The target is a Ruminococcus protein annotated as PTS HPr component phosphorylation site.

Target sequence, possibly one domain of the protein: MFSVPVSIKDKKEMIDMFETLAHFPDTVMMLRNGDNTVDAHSLMGFFTIDEKMPIELLLESEPDDNLKQAISKFAFVNA

Starting nanobody, numbered sequentially along the chain: EVQLVESGGGLVEAGGSLRLSCVASGLTSSILAMAWFRQVPGQEREFVSHIQVVGGRTYYADSVKGRFTISRDNAKNAMYLQMNELKPDDTAVYYCAALTDLVRYFSDPENYGFWGQGTQVTVSS

Predicted structure:
């Protein structure tokens, strides 16, 4: 299980992330948001995400180069 | 697998401007982000600026915000740092750095796997 911290500043970026992850429909991905864990491919699950709380993308395995590139715009957290 | 070469450093009077360049070669398709750090002898490397390859999101240290601008030319695999309103406190060796993996903090130099040789910037009063 791999965990990638995600930096999302508002609802527009959250929607962008959902659309970005939708390009990888066969990749099993979950979002952990505090005690809440939802399927990253579920639009209904995205409605439950509070972007003011930490968000982590959970992967079954290390992301390949295509997935790394796609999520990199969300993946770097301010120190 | 990634090589970085800085250029554009030099001596400049306070209030002046310089533009640093960093050209990447090798396995450049693996680069996720690039950054500038600077170092004064006897001190640790200090974060200056960061740019993400995808989306172009940029970040700046508070000490340079409003004066420095980071940019990237994807076609040339090059990154630039436009430094305006230079101060004597900006005197340092400036290093280009690249990330090829996902990291938790972009301001931590230990997270960067590839570095250039450094270019000296000296700001005289």
């Amino acid at each position: 299980m791999f965990s990638v911290p995600v930096s999302i500043k508002d609802k527009k970026e959250m929607i962008d992330m959902f659309e970005t992850l939708a390009h990888f429909p066969d990749t099993v991905m979950m979002l952990r948001n505090g005690d809440n864990t939802v399927d990253a491919h579920s639009l209904m699950g995205f409605f439950t995400i509070d972007e003011k709380m930490p968000i982590e993308l959970l992967l079954e395995s290390e992301p390949d180069d295509n997935l790394k590139q796609a999520i990199s715009k969300f993946a770097f957290v301010n120190a | 697998e990634v090589q970085l070469v800085e250029s554009g450093g030099g001596l400049v009077e306070a209030g002046g401007s310089l533009r640093l360049s960093c050209v990447a070669s090798g396995l450049t398709s693996s680069i996720l982000a690039m950054a500038w750090f600077r170092q004064v002898p006897g001190q640790e490397r200090e974060f200056v600026s960061h740019i993400q390859v995808v989306g172009g999101r940029t970040y700046y240290a508070d000490s340079v915000k409003g004066r420095f601008t980071i940019s990237r030319d994807n076609a040339k695999n090059a990154m630039y740092l436009q430094m305006n309103e230079l101060k004597p406190d900006d005197t340092a060796v400036y290093y280009c750095a690249a990330l090829t993996d996902l990291v938790r903090y972009f301001s931590d130099p230990e997270n960067y796997g590839f570095w250039g040789q450094g270019t000296q910037v000296t700001v005289s009063s």

None of these binders was made or tested, so every structure and binding effect here is a computed prediction.

## Position 102

The binder's Leu102, in CDR3, packs against target Val4, Lys68, Ile71 and Ser72. Is Leu102→Arg predicted to improve binding?

No, predicted binding is worse, and the variant has no reliable docked position. Leucine's neighbours offer a largely nonpolar surface, so a long, charged arginine probably fits poorly, especially beside the positive Lys68.

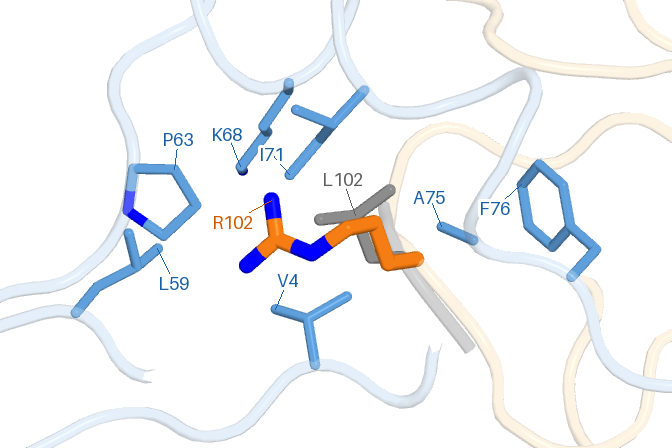
Leu102→Arg, overlaid on the earlier pose near target Val4, Lys68 and Ile71, with the old side chain gray, the new one orange and target residues blue. The close-ups each come from a single predicted structure, whose polar contacts are dashed; some don't hold up in repeat predictions, and the text doesn't count them.

## Position 106

The binder's Phe106, also in CDR3, rests on target Phe76, Val77 and Asn78. What happens to predicted affinity with Phe106→Val?

It holds about steady, and the change is not kept. Valine still packs on Phe76 and Asn78, and its backbone hydrogen-bonds to that of Val77. Elsewhere, binder Tyr59 gains packing on Asn78 while binder Gln52 loses its packing on target Lys73. The aromatic ring appears dispensable.

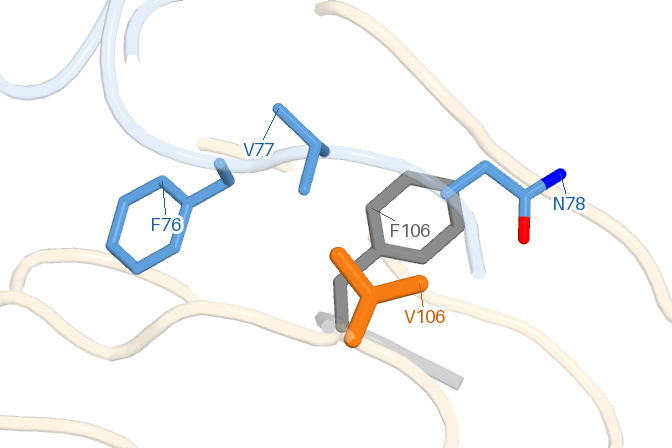
Phe106→Val beside target Phe76, Val77 and Asn78.

## Positions 57, 104 and 106

In the binder, Arg57 of CDR2 forms a salt bridge with target Glu13. Arg104 packs on target Pro5 and shares a backbone hydrogen bond with Val77, while Phe106 covers Phe76 to Asn78. Does the variant with Arg57→Ser, Arg104→Trp and Phe106→Trp lose predicted affinity?

Yes, and its placement becomes uncertain. Serine cannot form the salt bridge, and the tryptophans may crowd CDR3, but these effects cannot be separated.

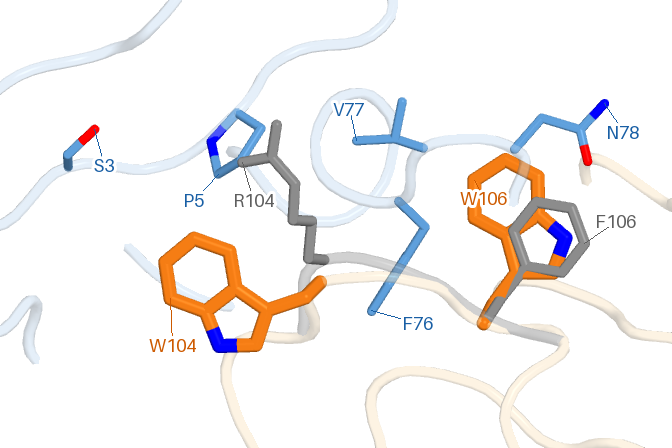
Arg104→Trp and Phe106→Trp, overlaid on the earlier pose near target Pro5, Phe76, Val77 and Asn78.

## Positions 32, 102 and 106

The binder's Leu32, in CDR1, lies against target Lys68, Gln69, Ser72 and Phe76. Leu102 shares Lys68 and Ser72 with it, and Phe106 shares Phe76. In the model, do Leu32→Tyr, Leu102→Gln and Phe106→Gln tighten or loosen the complex?

They loosen the modelled complex, leaving no dependable pose. The glutamines put polar amides where nonpolar groups packed, and tyrosine adds bulk. Any of these could be responsible.

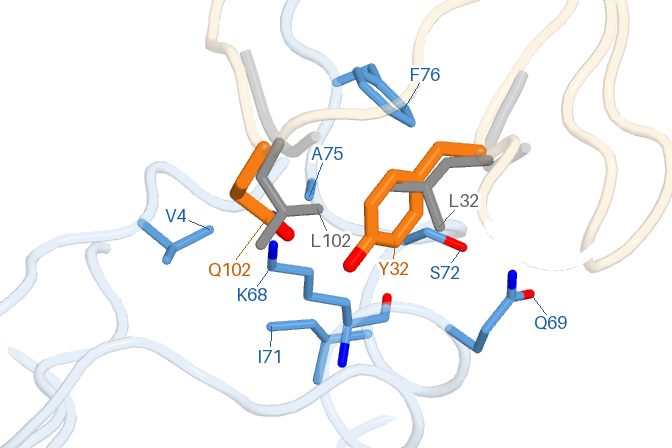
Leu102→Gln and Leu32→Tyr, overlaid on the earlier pose near target Val4, Lys68, Ser72 and Phe76.

## Positions 29, 31 and 102

In the binder's CDR1, Ser29 has a backbone hydrogen bond to target Gln69, which Ile31 only grazes. Leu102 sits by target Val4 and Ile71. What is the verdict on Ser29→Phe, Ile31→Leu and Leu102→Met: tighter, looser or the same?

Looser, by prediction, with no trustworthy arrangement of the complex. Methionine preserves nonpolar character but is more flexible than leucine, and phenylalanine is far larger than serine. Which change matters is unresolved.

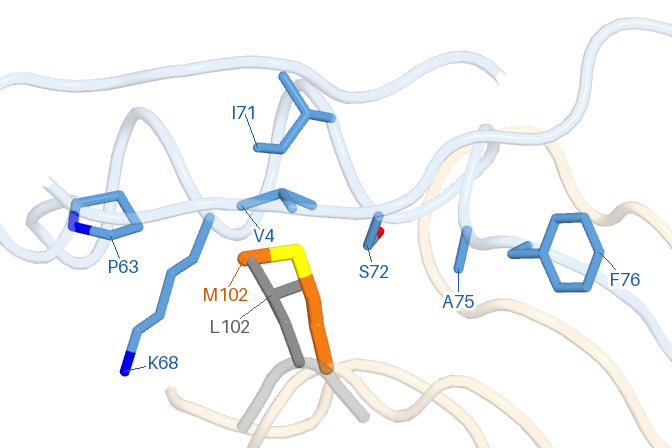
Leu102→Met among target Val4, Lys68, Ile71 and Ser72.

## Position 99

The binder's Leu99, in CDR3, packs on target Phe76. Does Leu99→Phe give better predicted binding?

No, it is expected to bind worse, and its docking is uncertain. Aromatic rings can pack well together, but several binder side chains already surround Phe76, so there may be no room for a larger one.

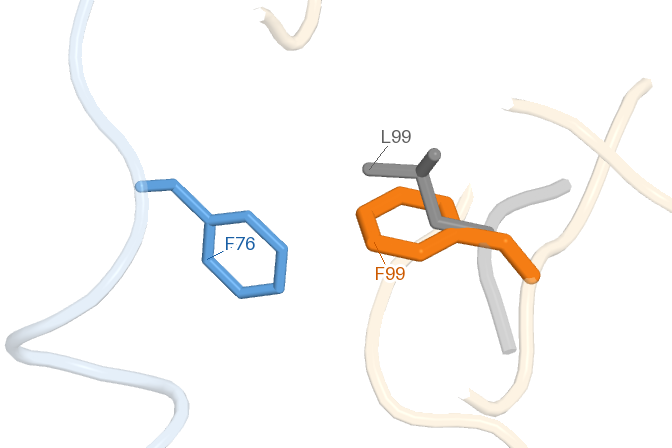
Leu99→Phe next to target Phe76.

## Positions 32, 102 and 104

Binder Leu32 and Leu102 both touch the target helix at Lys68 and Ser72, and binder Arg104 lies on target Pro5. How does predicted affinity respond to Leu32→Phe, Leu102→Ile and Arg104→Met?

It falls, and no convincing pose emerges. All the new side chains are nonpolar, which suggests that being greasy is not enough. A ring at 32 or branching nearer the backbone at 102 could spoil the fit, though the change at 104 may also contribute.

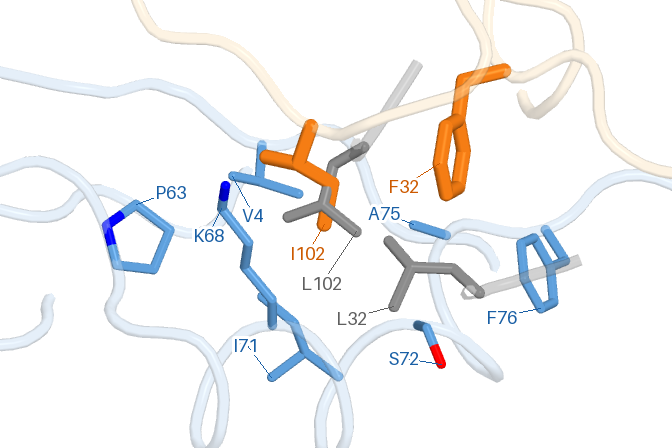
Leu102→Ile and Leu32→Phe near target Val4, Lys68, Ile71, Ser72 and Phe76.

## Position 102 again

The binder's Leu102 nestles among target Val4, Lys68, Ile71 and Ser72. Does the Leu102→Lys variant lose affinity in the prediction?

Yes, predicted affinity is lost, along with any well-defined pose. As with arginine, a positive charge probably suits neither the nonpolar neighbours nor Lys68. The variants containing glutamine, methionine or isoleucine here also fared worse, so shape may matter too, although each carried other changes.

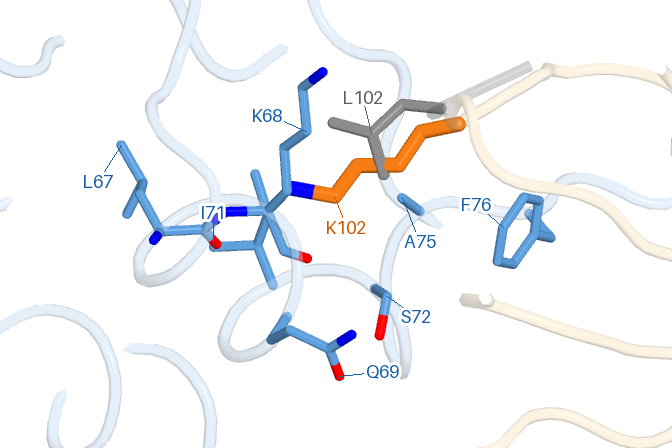
Leu102→Lys, overlaid on the earlier pose near target Lys68, Ile71 and Ser72.

## Positions 29, 57 and 105

Binder Ser29 hydrogen-bonds to target Gln69, Arg57 pairs with target Glu13, and Tyr105 in CDR3 packs on target Asn78 and Ala79. Do Ser29→Phe, Arg57→Tyr and Tyr105→Phe tighten or loosen the computed complex?

They loosen it, and the model cannot place the binder with confidence. The variant adds bulk at 29, removes a charge at 57 and drops a hydroxyl at 105. Ser29→Phe has now appeared twice in poorer variants, but never alone.

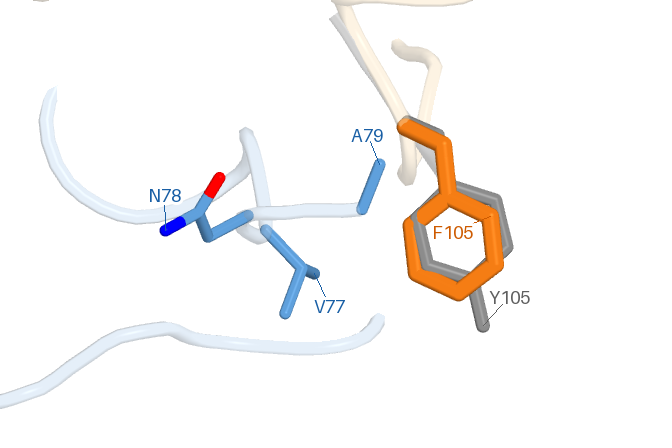
Tyr105→Phe, overlaid on the earlier pose beside target Val77, Asn78 and Ala79.

## Position 57

The binder's Arg57 makes its salt bridge with target Glu13. With Arg57→Tyr alone, is predicted binding tighter, looser or the same?

Looser, again without a credible pose. A rigid ring may fit badly where arginine could flex, or this design may miss the charge pair. The change could by itself account for the previous variant's decline.

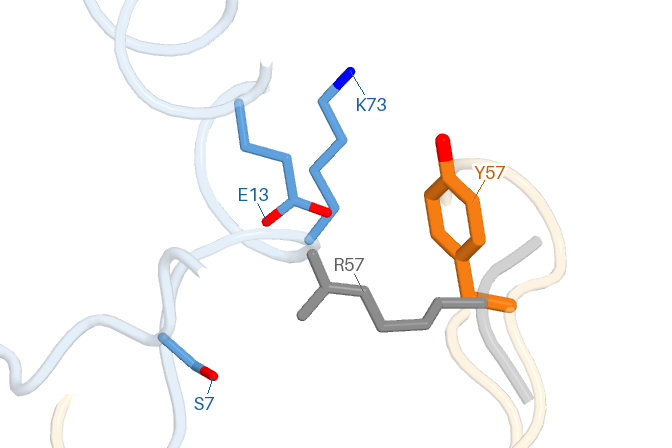
Arg57→Tyr near target Ser7, Glu13 and Lys73.

## Positions 59, 104 and 106

The binder's Tyr59, in CDR2, just brushes target Phe76. Arg104 contacts target Pro5 and the Val77 backbone, and Phe106 packs on Phe76 to Asn78. Are Tyr59→Leu, Arg104→Pro and Phe106→Val predicted to improve binding?

Yes, predicted binding goes up greatly. This becomes the best design so far, and all three changes carry forward.

Leu59 lightly touches Phe76 and Ala79. Pro104 only skims Pro5 and Asn78, and the bond to Val77 is gone. Val106 packs on Phe76 and Ala79 and makes a backbone-to-backbone hydrogen bond with Asn78. In the binder's CDR2, His50 now packs on Phe76, and Gln52 gains hydrogen bonds to the backbone of target Ser72 and Lys73.

Proline may stiffen CDR3 while the smaller side chains let the binder settle closer. Phe106→Val alone made little difference, so the gain seems to need at least one of the other changes.

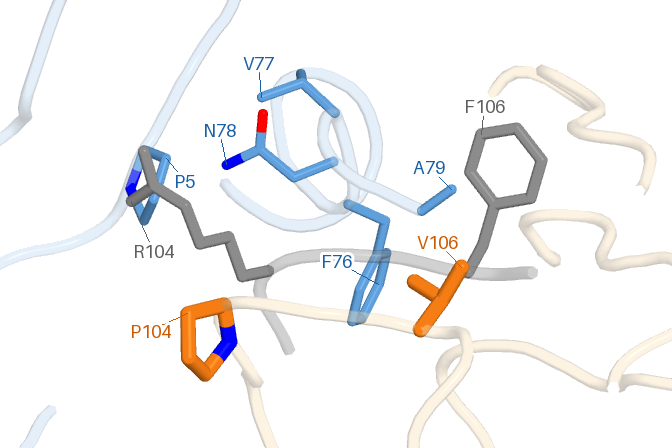
Phe106→Val and Arg104→Pro near target Pro5, Phe76, Asn78 and Ala79.

## Positions 59, 104 and 105

In the best design so far, Leu59 lightly touches target Phe76 and Ala79, Pro104 skims Pro5 and Asn78, and Tyr105 packs on Asn78 and Ala79. What happens to predicted affinity with Leu59→Phe, Pro104→Trp and Tyr105→Gln?

It falls sharply, and the pose becomes unreliable. Renewed bulk at 59 and 104, the loss of proline's rigidity and the missing ring at 105 are all plausible causes.

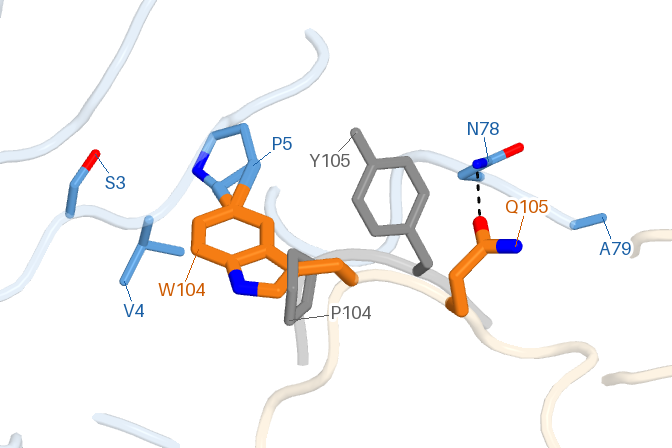
Pro104→Trp and Tyr105→Gln near target Pro5, Asn78 and Ala79.

## Positions 29, 103 and 105

Binder Ser29 bonds to target Gln69, Val103 in CDR3 packs on target Phe76, and Tyr105 covers Asn78 and Ala79. Does the variant with Ser29→Thr, Val103→Thr and Tyr105→Ser lose predicted affinity?

Yes, a great deal. Thr29 keeps the backbone hydrogen bond, but Thr103 hardly reaches Phe76 and Ser105 only grazes Ala79. Binder Ala33 and His50 also lose their packing on Phe76, and Gln52 loses its bond to Ser72. The polar replacements in CDR3 probably loosen the fit around Phe76, though neither is tried alone.

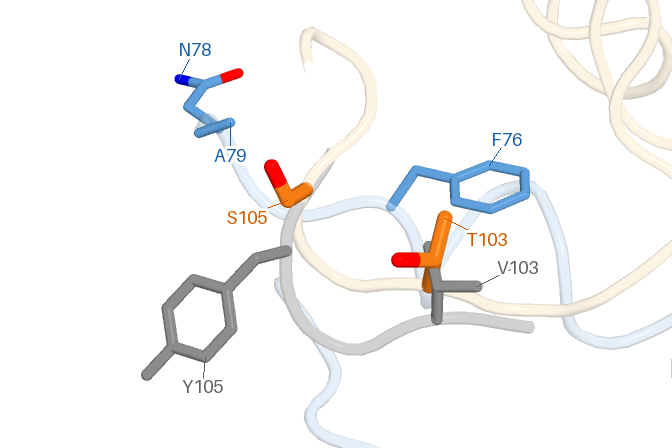
Tyr105→Ser and Val103→Thr beside target Phe76, Asn78 and Ala79.

## Position 50

The binder's His50 packs against target Phe76. In the model, does His50→Asp tighten or loosen the complex?

It loosens the modelled complex greatly. Asp50 makes no lasting contact with the target, binder Ala33 loses Phe76, and Gln52 loses its bonds to Ser72 and Lys73. A short, negative side chain is probably a poor partner for the nonpolar ring, and the disturbance seems to spread to its neighbours.

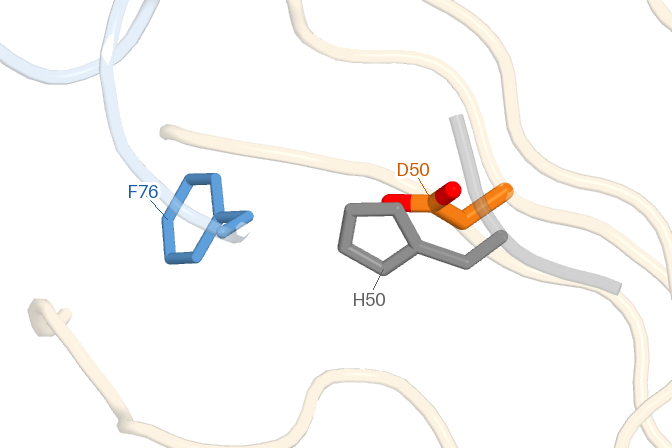
His50→Asp beside target Phe76.

## Position 52

The binder's Gln52 hydrogen-bonds to the backbone of target Ser72, Lys73 and Ala75, and packs on Lys73 and Phe76. What is the verdict on Gln52→Asn: tighter, looser or the same?

Tighter, by prediction, so Asn52 joins the best design so far. It keeps the bonds to Ser72 and Ala75 and the packing on Phe76, but gives up Lys73. Binder Arg57 gains a hydrogen bond to the backbone of target Phe74, and Pro104 now packs on target Pro5. The shorter amide may reach the end of the target helix with less flexibility to lose.

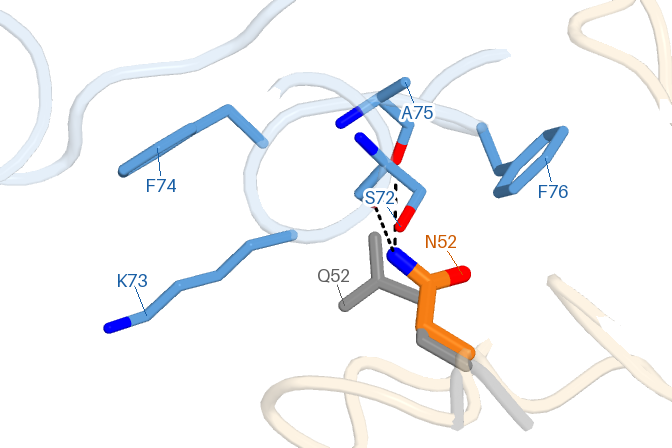
Gln52→Asn near target Ser72, Lys73, Ala75 and Phe76.

## Position 33

The binder's Ala33, in CDR1, packs its methyl group against target Phe76. Is Ala33→Arg expected to make binding better?

No, predicted binding is far worse, with no clear docked position. The space beside Phe76 is probably too tight and too nonpolar for a long, charged side chain.

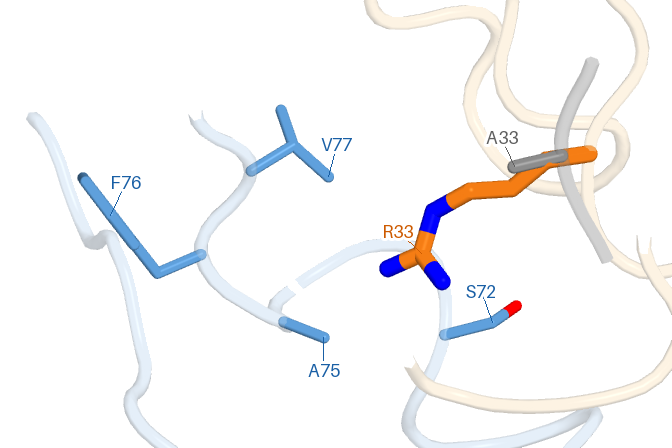
Ala33→Arg near target Ser72, Ala75, Phe76 and Val77.

## Positions 54, 57 and 108

The binder's Val54, in CDR2, packs on target Lys73. Arg57 by now hydrogen-bonds to the backbone of target Ser7 and Phe74 and packs on Phe74, while Asp108 in CDR3 has no stable target contact. What happens to predicted affinity with Val54→Ala, Arg57→Ser and Asp108→Arg?

It rises, and all three changes are kept. Ala54 still packs on Lys73, while neither Ser57 nor Arg108 holds a contact. Binder Asn52 regains the bond to the Lys73 backbone but loses its packing on Phe76.

Smaller side chains may help CDR2 settle, but the contacts do not clearly explain the gain. Arg57→Ser also appeared in an earlier, poorer variant, so its effect may depend on the surrounding residues.

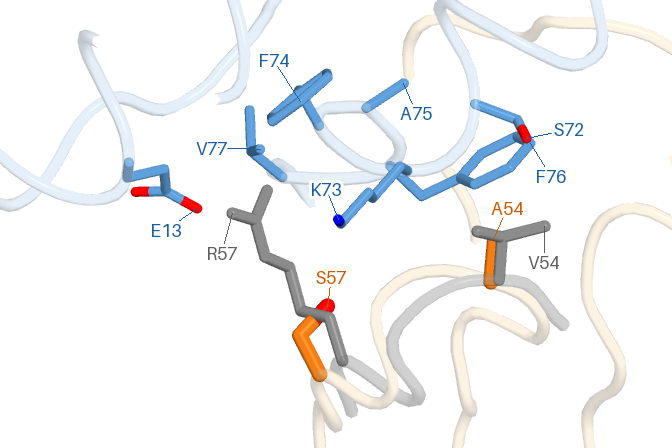
Arg57→Ser and Val54→Ala near target Glu13, Lys73 and Phe74.

## What the predictions favor

This last variant is the best overall, with a confidently modelled interface and far better predicted binding than the start. It carries Gln52→Asn, Val54→Ala, Arg57→Ser, Tyr59→Leu, Arg104→Pro, Phe106→Val and Asp108→Arg.

Final sequence: EVQLVESGGGLVEAGGSLRLSCVASGLTSSILAMAWFRQVPGQEREFVSHINVAGGSTLYADSVKGRFTISRDNAKNAMYLQMNELKPDDTAVYYCAALTDLVPYVSRPENYGFWGQGTQVTVSS

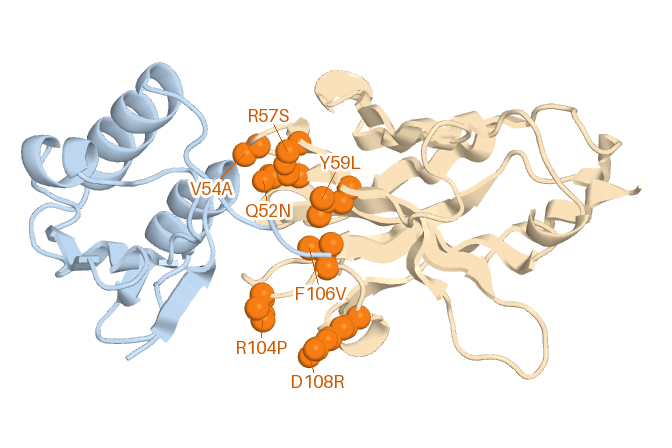
The final complex, with the target pale blue, the binder pale orange and side chains that differ from the start as orange spheres.

The predictions favor a snug enclosure for target Phe76, formed by binder Leu32, Ala33, His50, Leu99, Val103 and Val106. These are mostly small or medium nonpolar side chains, joined by a histidine ring. Charge at 33 or 50 and a larger ring at 99 are disfavored.

Along the target helix, they favor leucine at binder position 102, against Val4 and Ile71, and disfavor positive charge there. A short amide at 52 suits the backbone of target Ser72, Lys73 and Ala75. Binder Ser29 keeps its hydrogen bond to Gln69, and Asp101 its salt bridge with Lys68 despite the like charge of target Glu62 nearby, though position 101 was never varied.

At the target's tail, the favored CDR3 places Pro104 on Pro5, Tyr105 on Asn78 and Ala79, and Ser107 on Ala79, with Val106 bonded backbone to backbone with Asn78. Several of these choices were tried only in groups, so their individual worth is uncertain. The starting salt bridge to target Glu13 proves dispensable in the final model. Overall, the predictions favor compact side chains and backbone hydrogen bonds over added bulk or charge in the packed core.